# Shaping a helical minibinder against a GyrI-like protein

This site poses a problem of mixed chemistry: exposed aromatic and aliphatic side chains lie among glutamines and charges of both signs. A binder has to cover the greasy patches without leaving polar groups buried and unpaired. The target is a GyrI-like small molecule binding domain-containing protein from Pseudomonadota, and the binder has 63 residues.

Target sequence: MKKHWLPFLLAFVLPLILTYWWWGGFNKASFEIAQRGPYHYAYMTQKGDYSKLPDKQQEVLGRLRQQGVAVGTPITLLLNDARTTPKRDWVAQTGYLVDAHARVSEPLAIGDVPARLALVVKVKAQLLLAPGKAYSALMDYLDEHHMQFRQPTVELYQNGVLTVEMNL

Starting binder: QIEEIEEKIYFTSLKIHMRMFKKEYGKPAREDDDEDEDIEDDIEIFIHLIELFFLLFQLFLAQ

The predicted pose of the binder on its target:
Amino acid sequence: MKKHWLPFLLAFVLPLILTYWWWGGFNKASFEIAQRGPYHYAYMTQKGDYSKLPDKQQEVLGRLRQQGVAVGTPITLLLNDARTTPKRDWVAQTGYLVDAHARVSEPLAIGDVPARLALVVKVKAQLLLAPGKAYSALMDYLDEHHMQFRQPTVELYQNGVLTVEMNL
Amino acid sequence: QIEEIEEKIYFTSLKIHMRMFKKEYGKPAREDDDEDEDIEDDIEIFIHLIELFFLLFQLFLAQ
């Protein structure tokens, strides 16, 4: 009996494993301490849990296109530590890098991240997997080195690589 | 057409991620977890996963 079900189990499980591998599920995060920035970006603020953050970022994209502003790399700043902050108190800025002289109209705002030393975590993976891998690796690194989490974390997504930066 | 499909893939993936991030790291806004909210998040993740598979298939065909 056991041998008859094994081929059926493998036929179901193997495609799942191959899909996971294809999406970068086995790729590991890399770490470095490096000078990062500056970043000049157009954004809107998301308050509350982040389930609406993608809609907010999509709105920023649409408004930038409507205003004729060239749209760069997607960027998100998480202004809270999600582990210690209630969801109702979460705040994030989400949007896109723009040219240093770009001007935007309300409700869009312009933000700047100065060039600074940061702990940089990079993961090459499909976006649905990459943030979990990056933040898990970041948290393990902080615990191992007895470091405190520092806000904001800056997320950048470019060329299939998620970059998460924490100021040092 | 490919750029449009890739943009949809990006936002669909981000939707899944943000709901999964909330589930993994989120501290409840109220002391009692809202079981309906957790179920709603699971349903939305599943729907977006189906949508993502369809979009990836469309992208493959557009190559």

Every structure and binding verdict here comes from computation, not from experiment. All mutations are in the binder, and each mutant is built on and compared with the current lead.

## The first helix and its charged residues

The mutation p.Glu7Leu, early in the first helix, is predicted to weaken binding greatly. Glu7 lies against target Leu61 and forms a salt bridge with target Arg65. Leucine cannot supply that charge, which may be the trouble, though the mutant cannot be placed reliably enough to tell. The starting design remains the current lead.

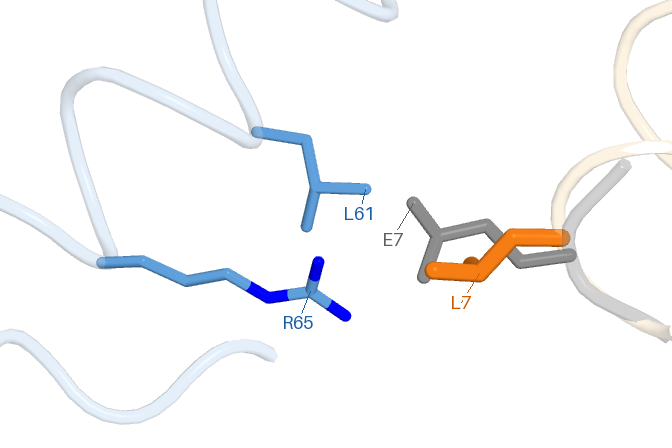
The p.Glu7Leu mutant laid onto the earlier pose, with the old side chain gray, the new one orange, and target Leu61 and Arg65 blue. These views use one predicted model apiece and draw its polar contacts as dashes; the text goes by what most predictions agree on, which may be fewer bonds.

Farther along the helix, p.Arg19His is expected to enhance affinity and is carried forward. Both side chains touch target Ser51, while binder His17 gains a contact with target Leu128. Perhaps the shorter, largely neutral histidine lets this stretch settle more closely.

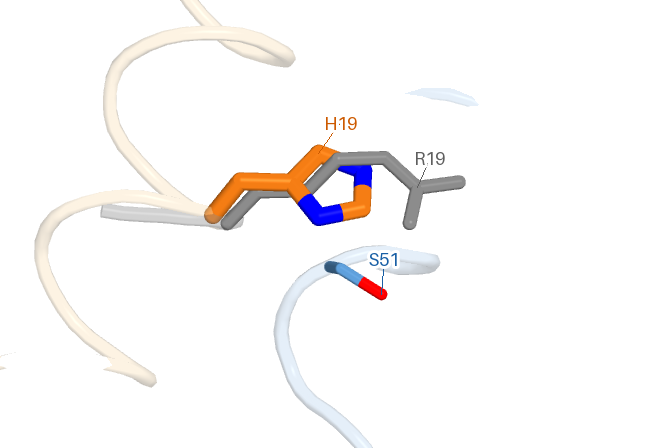
The p.Arg19His mutation beside target Ser51.

Together, p.Glu7Asp and p.Lys15Val are predicted to destabilize the complex severely, so neither is kept. In the current lead, Lys15 rests on target Pro54 and pairs with target Asp55. Valine removes that charge, and aspartate shortens the reach toward target Arg65. With no dependable model of this complex, either could be responsible.

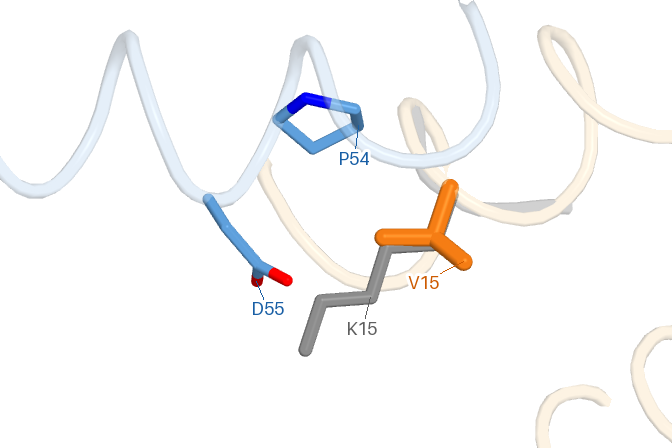
The p.Lys15Val mutation laid onto the earlier pose, near target Pro54 and Asp55.

## The tryptophan patch and the Leu61 surface

In the second helix, p.Glu44Met with p.Leu56Tyr is predicted to strengthen binding, and this mutant becomes the current lead. Leu56 touched only target Trp23, whereas tyrosine spans target Trp22 and Trp23 and hydrogen-bonds to target Gln126. Binder His19 eases away from target Ser51. Residue 44 has no lasting target contact in either form, so tyrosine is the likelier contributor, although it is not tested alone.

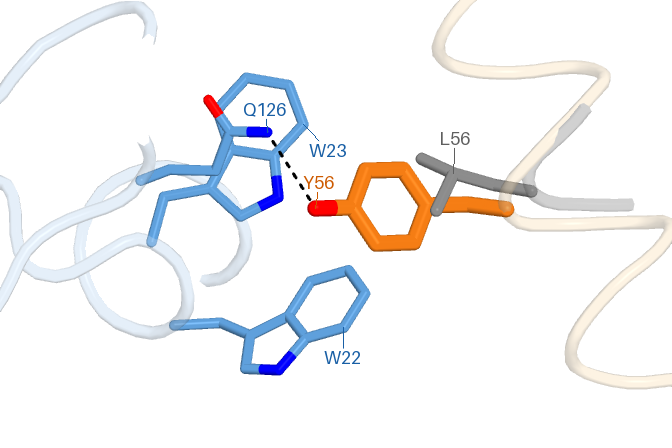
The p.Leu56Tyr mutation with target Trp22, Trp23 and Gln126.

Back on the first helix, p.Phe11Tyr plus p.His19Met is expected to reduce affinity and is set aside. Tyrosine keeps the phenylalanine's contacts with target Gln57, Gln58 and Leu61 and adds a hydrogen bond to target Tyr96, but binder Glu7 comes off Leu61. Methionine, like histidine, only grazes target Ser51. The new bond may not repay the cost of stripping water from the hydroxyl.

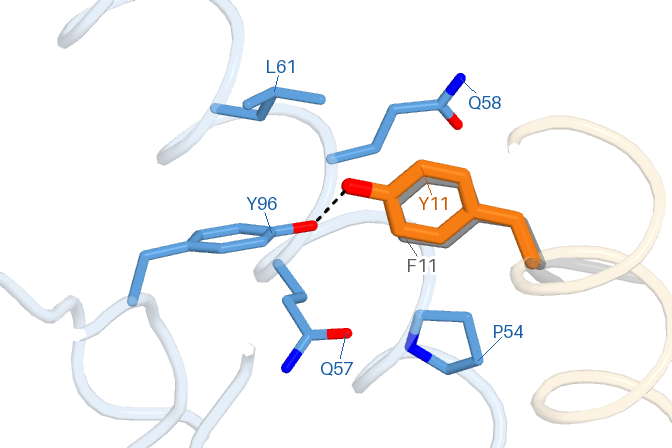
The p.Phe11Tyr mutation among target Gln57, Gln58, Leu61 and Tyr96.

Combining p.Phe11Ile with p.Tyr25Phe is predicted to weaken binding, leaving the current lead in place. Isoleucine retains only target Gln58, and binder Glu7 again loses target Leu61. Near the helix's far end, residue 25 trades target Ala82 and Arg83 for Tyr135. Either change in packing could carry the cost.

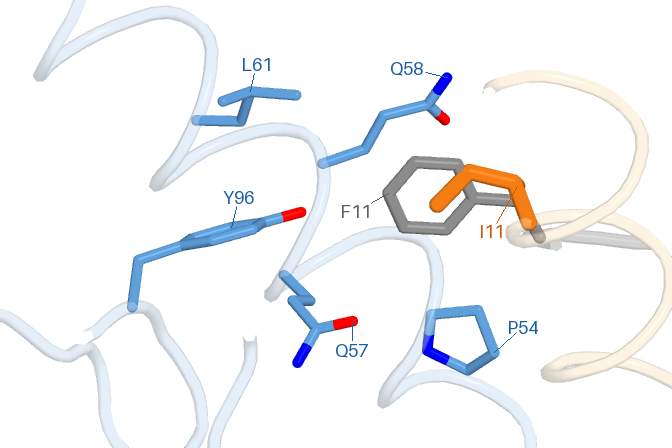
The p.Phe11Ile mutation facing target Gln57, Gln58 and Leu61.

## Along the binding face of the first helix

The mid-helix pair p.Ser13Asn and p.His17Val is expected to reduce affinity sharply and is dropped. Asparagine still touches target Leu127 but loses serine's hydrogen bond to target Gln126. Valine keeps histidine's contact with target Pro131 and adds Leu128. Binder Leu52 and Phe53 also leave target Trp23, suggesting that the disturbance reaches the second helix.

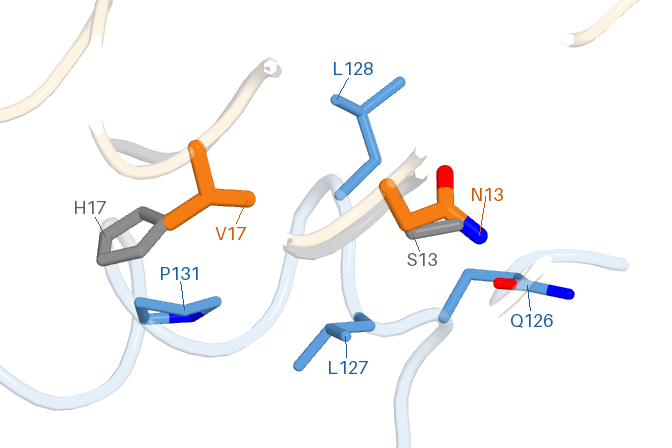
The p.Ser13Asn and p.His17Val mutations beside target Gln126, Leu127, Leu128 and Pro131.

On its own, p.Phe11Leu is predicted to destabilize the complex, so Phe11 stays. Leucine touches target Pro54 and Gln58 but gives up Gln57 and Leu61. Binder Glu7 also loses Leu61, and binder Lys15 its salt bridge. Hydrophobicity alone seems insufficient here, and the flat phenyl ring probably fits best.

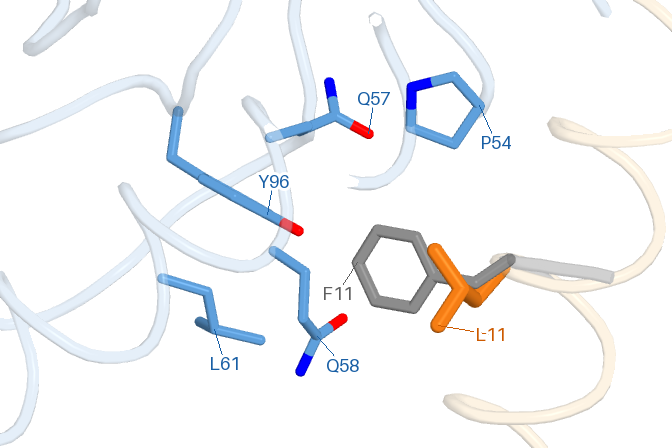
The p.Phe11Leu mutation with target Pro54, Gln57, Gln58 and Leu61.

A mutant spanning both helices, with p.Glu7Asn, p.Tyr10Met and p.Leu52Glu, is predicted to weaken binding greatly and is discarded. Asn7 holds neither of glutamate's partners. Met10 keeps target Pro74 and Tyr157 but loses Leu127 and the hydrogen bond to Gln57. Residue 52, now charged, moves from target Trp23 to Leu127. The whole binder shifts, so the blame cannot be divided.

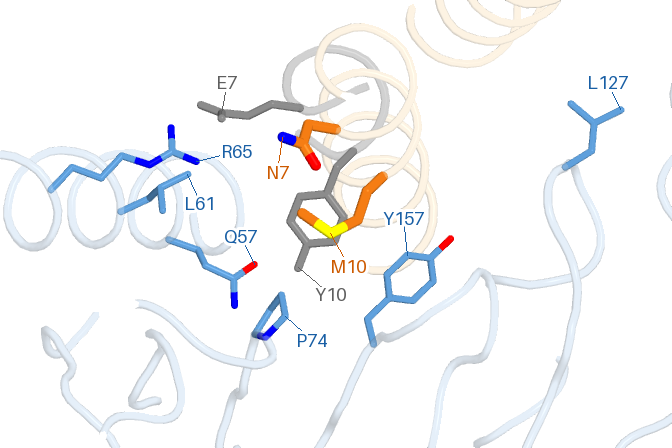
The p.Glu7Asn and p.Tyr10Met mutations among target Gln57, Leu61, Arg65, Pro74, Leu127 and Tyr157.

With p.Lys22Tyr and p.Leu52Gly, affinity is expected to fall steeply, and the current lead stands. Tyrosine lies against target Lys87 and Trp90 but forfeits lysine's salt bridge to target Asp49. Glycine gives up leucine's contact with target Trp23 and, being a poor helix former, may also loosen the second helix.

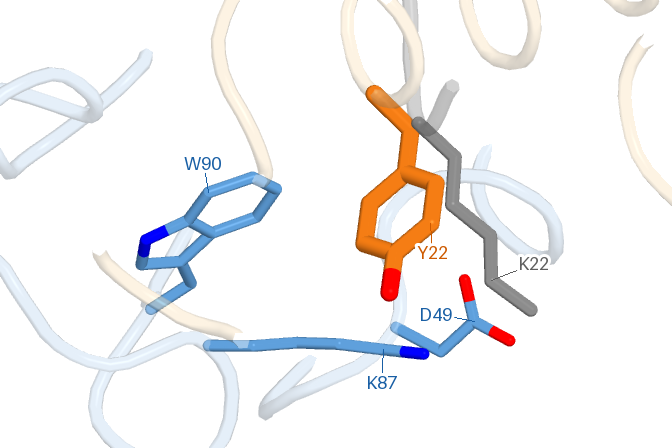
The p.Lys22Tyr mutation near target Asp49, Lys87 and Trp90.

The single mutation p.Ser13Asp is predicted to destabilize the complex severely and is not retained. Like asparagine, aspartate keeps target Leu127 but loses the hydrogen bond to target Gln126. This spot probably suits a small hydroxyl, and a partly buried charge could add to the penalty.

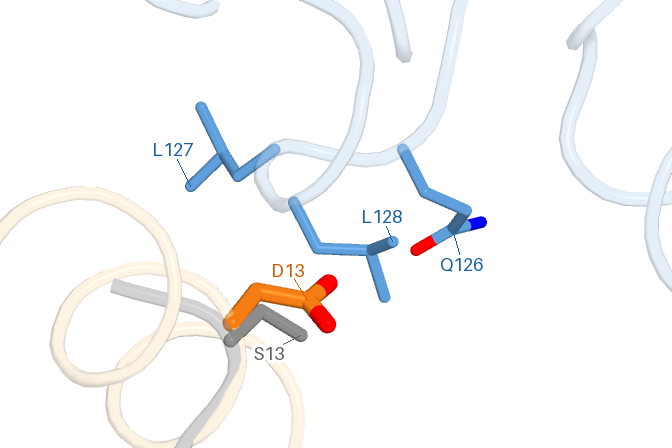
The p.Ser13Asp mutation against target Gln126, Leu127 and Leu128.

## The charged rim and the tryptophan patch

Pairing p.Lys15Glu with p.Pro28Asp is predicted to strengthen binding, and both enter the current lead. Glu15 stays on target Pro54 but now faces target Asp55 with a like charge. At the end of the first helix, where proline had no stable partner, Asp28 forms a salt bridge with target Arg88. Binder Tyr25 and Leu49 also pick up target Trp90 and Trp23, respectively. These gains plausibly outweigh the repulsion.

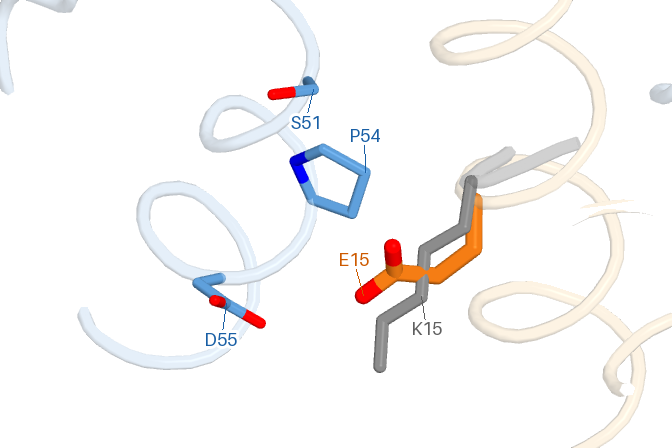
The p.Lys15Glu mutation beside target Ser51, Pro54 and Asp55.

Introducing p.Ile16Phe and p.Tyr56Lys is expected to reduce affinity greatly, and neither goes forward. Ile16 normally meets target Leu128, where phenylalanine might crowd, and lysine offers the target's tryptophans a charge in place of a ring. Both explanations are tentative because the mutant's placement is uncertain.

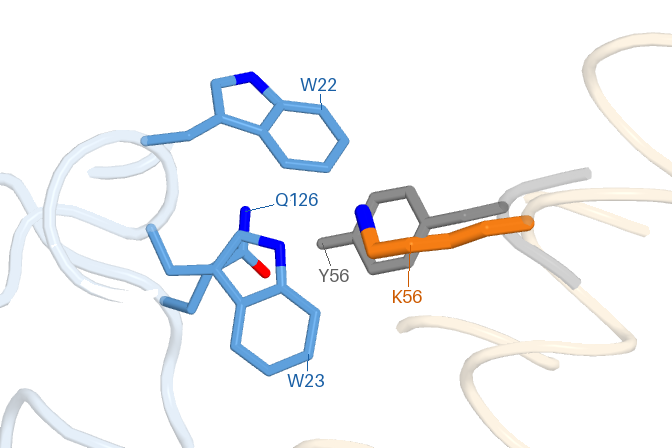
The p.Tyr56Lys mutation with target Trp22, Trp23 and Gln126.

The combination of p.Gly26Trp and p.Tyr56Asn is predicted to weaken binding sharply and is set aside. Late in the first helix, tryptophan replaces glycine's backbone hydrogen bond to target Lys87 with packing. Asn56 keeps target Trp22 and the Gln126 hydrogen bond but loses Trp23, while binder Phe53 leaves target Thr19 and Trp23. Preserving the polar link is apparently not enough in this mutant.

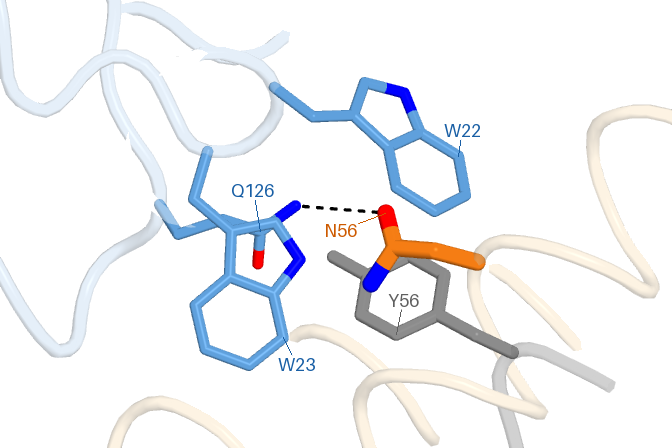
The p.Tyr56Asn mutation near target Trp22, Trp23 and Gln126.

Taken together, p.Glu15Lys, p.Lys23Leu and p.Asp42Met are predicted to stabilize the complex and are carried forward. Lys15 restores the salt bridge to target Asp55, and binder His19 and Lys22 regain target Ser51 and Lys87, respectively. Residues 23 and 42, one on each helix, have no persistent target contact before or after. The charge reversal is the simplest explanation, though the others may help indirectly.

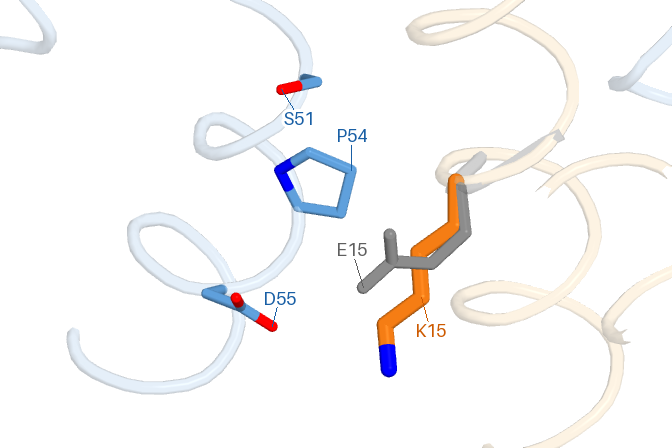
The p.Glu15Lys mutation beside target Ser51, Pro54 and Asp55.

For p.Lys15Trp with p.Tyr56Leu, the prediction is much weaker binding, so the current lead is unchanged. Tryptophan keeps target Pro54 but cannot form the salt bridge to Asp55. Leucine still touches target Trp22, Trp23 and Gln126, but without the hydrogen bond. Packing alone seems a poor substitute for these polar links.

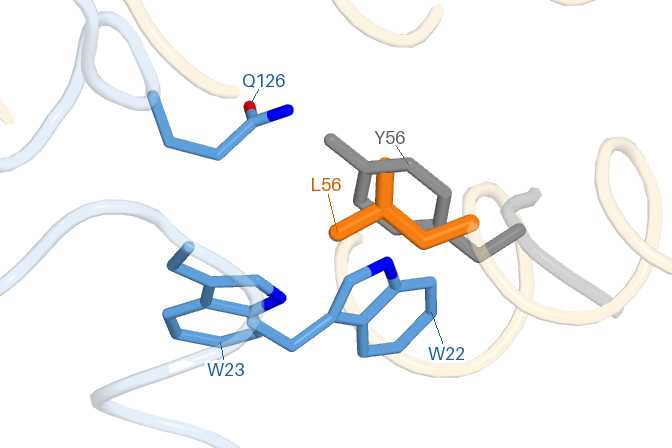
The p.Tyr56Leu mutation against target Trp22, Trp23 and Gln126.

## The interface as a whole

The best design of the series carries p.Arg19His, p.Lys23Leu, p.Pro28Asp, p.Asp42Met, p.Glu44Met and p.Leu56Tyr. It is predicted to bind far more strongly than the start, and its interface is modelled with confidence, although the Asp28 salt bridge is no longer among its steady contacts.

Final binder: QIEEIEEKIYFTSLKIHMHMFKLEYGKDAREDDDEDEDIEDMIMIFIHLIELFFLYFQLFLAQ

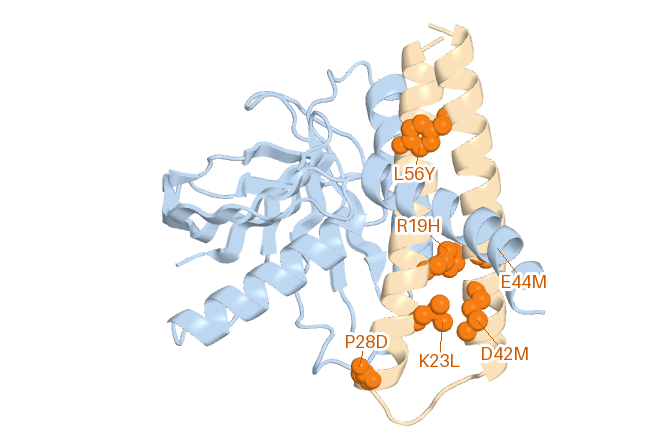
The final complex, with the target pale blue, the binder pale orange and side chains that differ from the start as orange spheres.

On the first helix, the predictions favor glutamate at binder position 7 to reach target Arg65, phenylalanine at 11 against target Gln57, Gln58 and Leu61, serine at 13 for target Gln126, and histidine over arginine at 19. Each preference is backed by a single mutation. Combined mutations suggest, less firmly, tyrosine at 10 and lysines at 15 and 22, opposite target Asp55 and Asp49. Binder Leu14, Met18 and Phe21 supply hydrophobic packing but are never varied.

On the second helix, the predictions favor hydrophobic residues at 49, 52 and 53 around target Trp23, with tyrosine at 56 offering both a ring and a hydrogen bond. They argue against aliphatic replacements for Phe11 or Tyr56, larger polar residues at 13, loss of the glutamate at 7, and glycine or an acid at 52.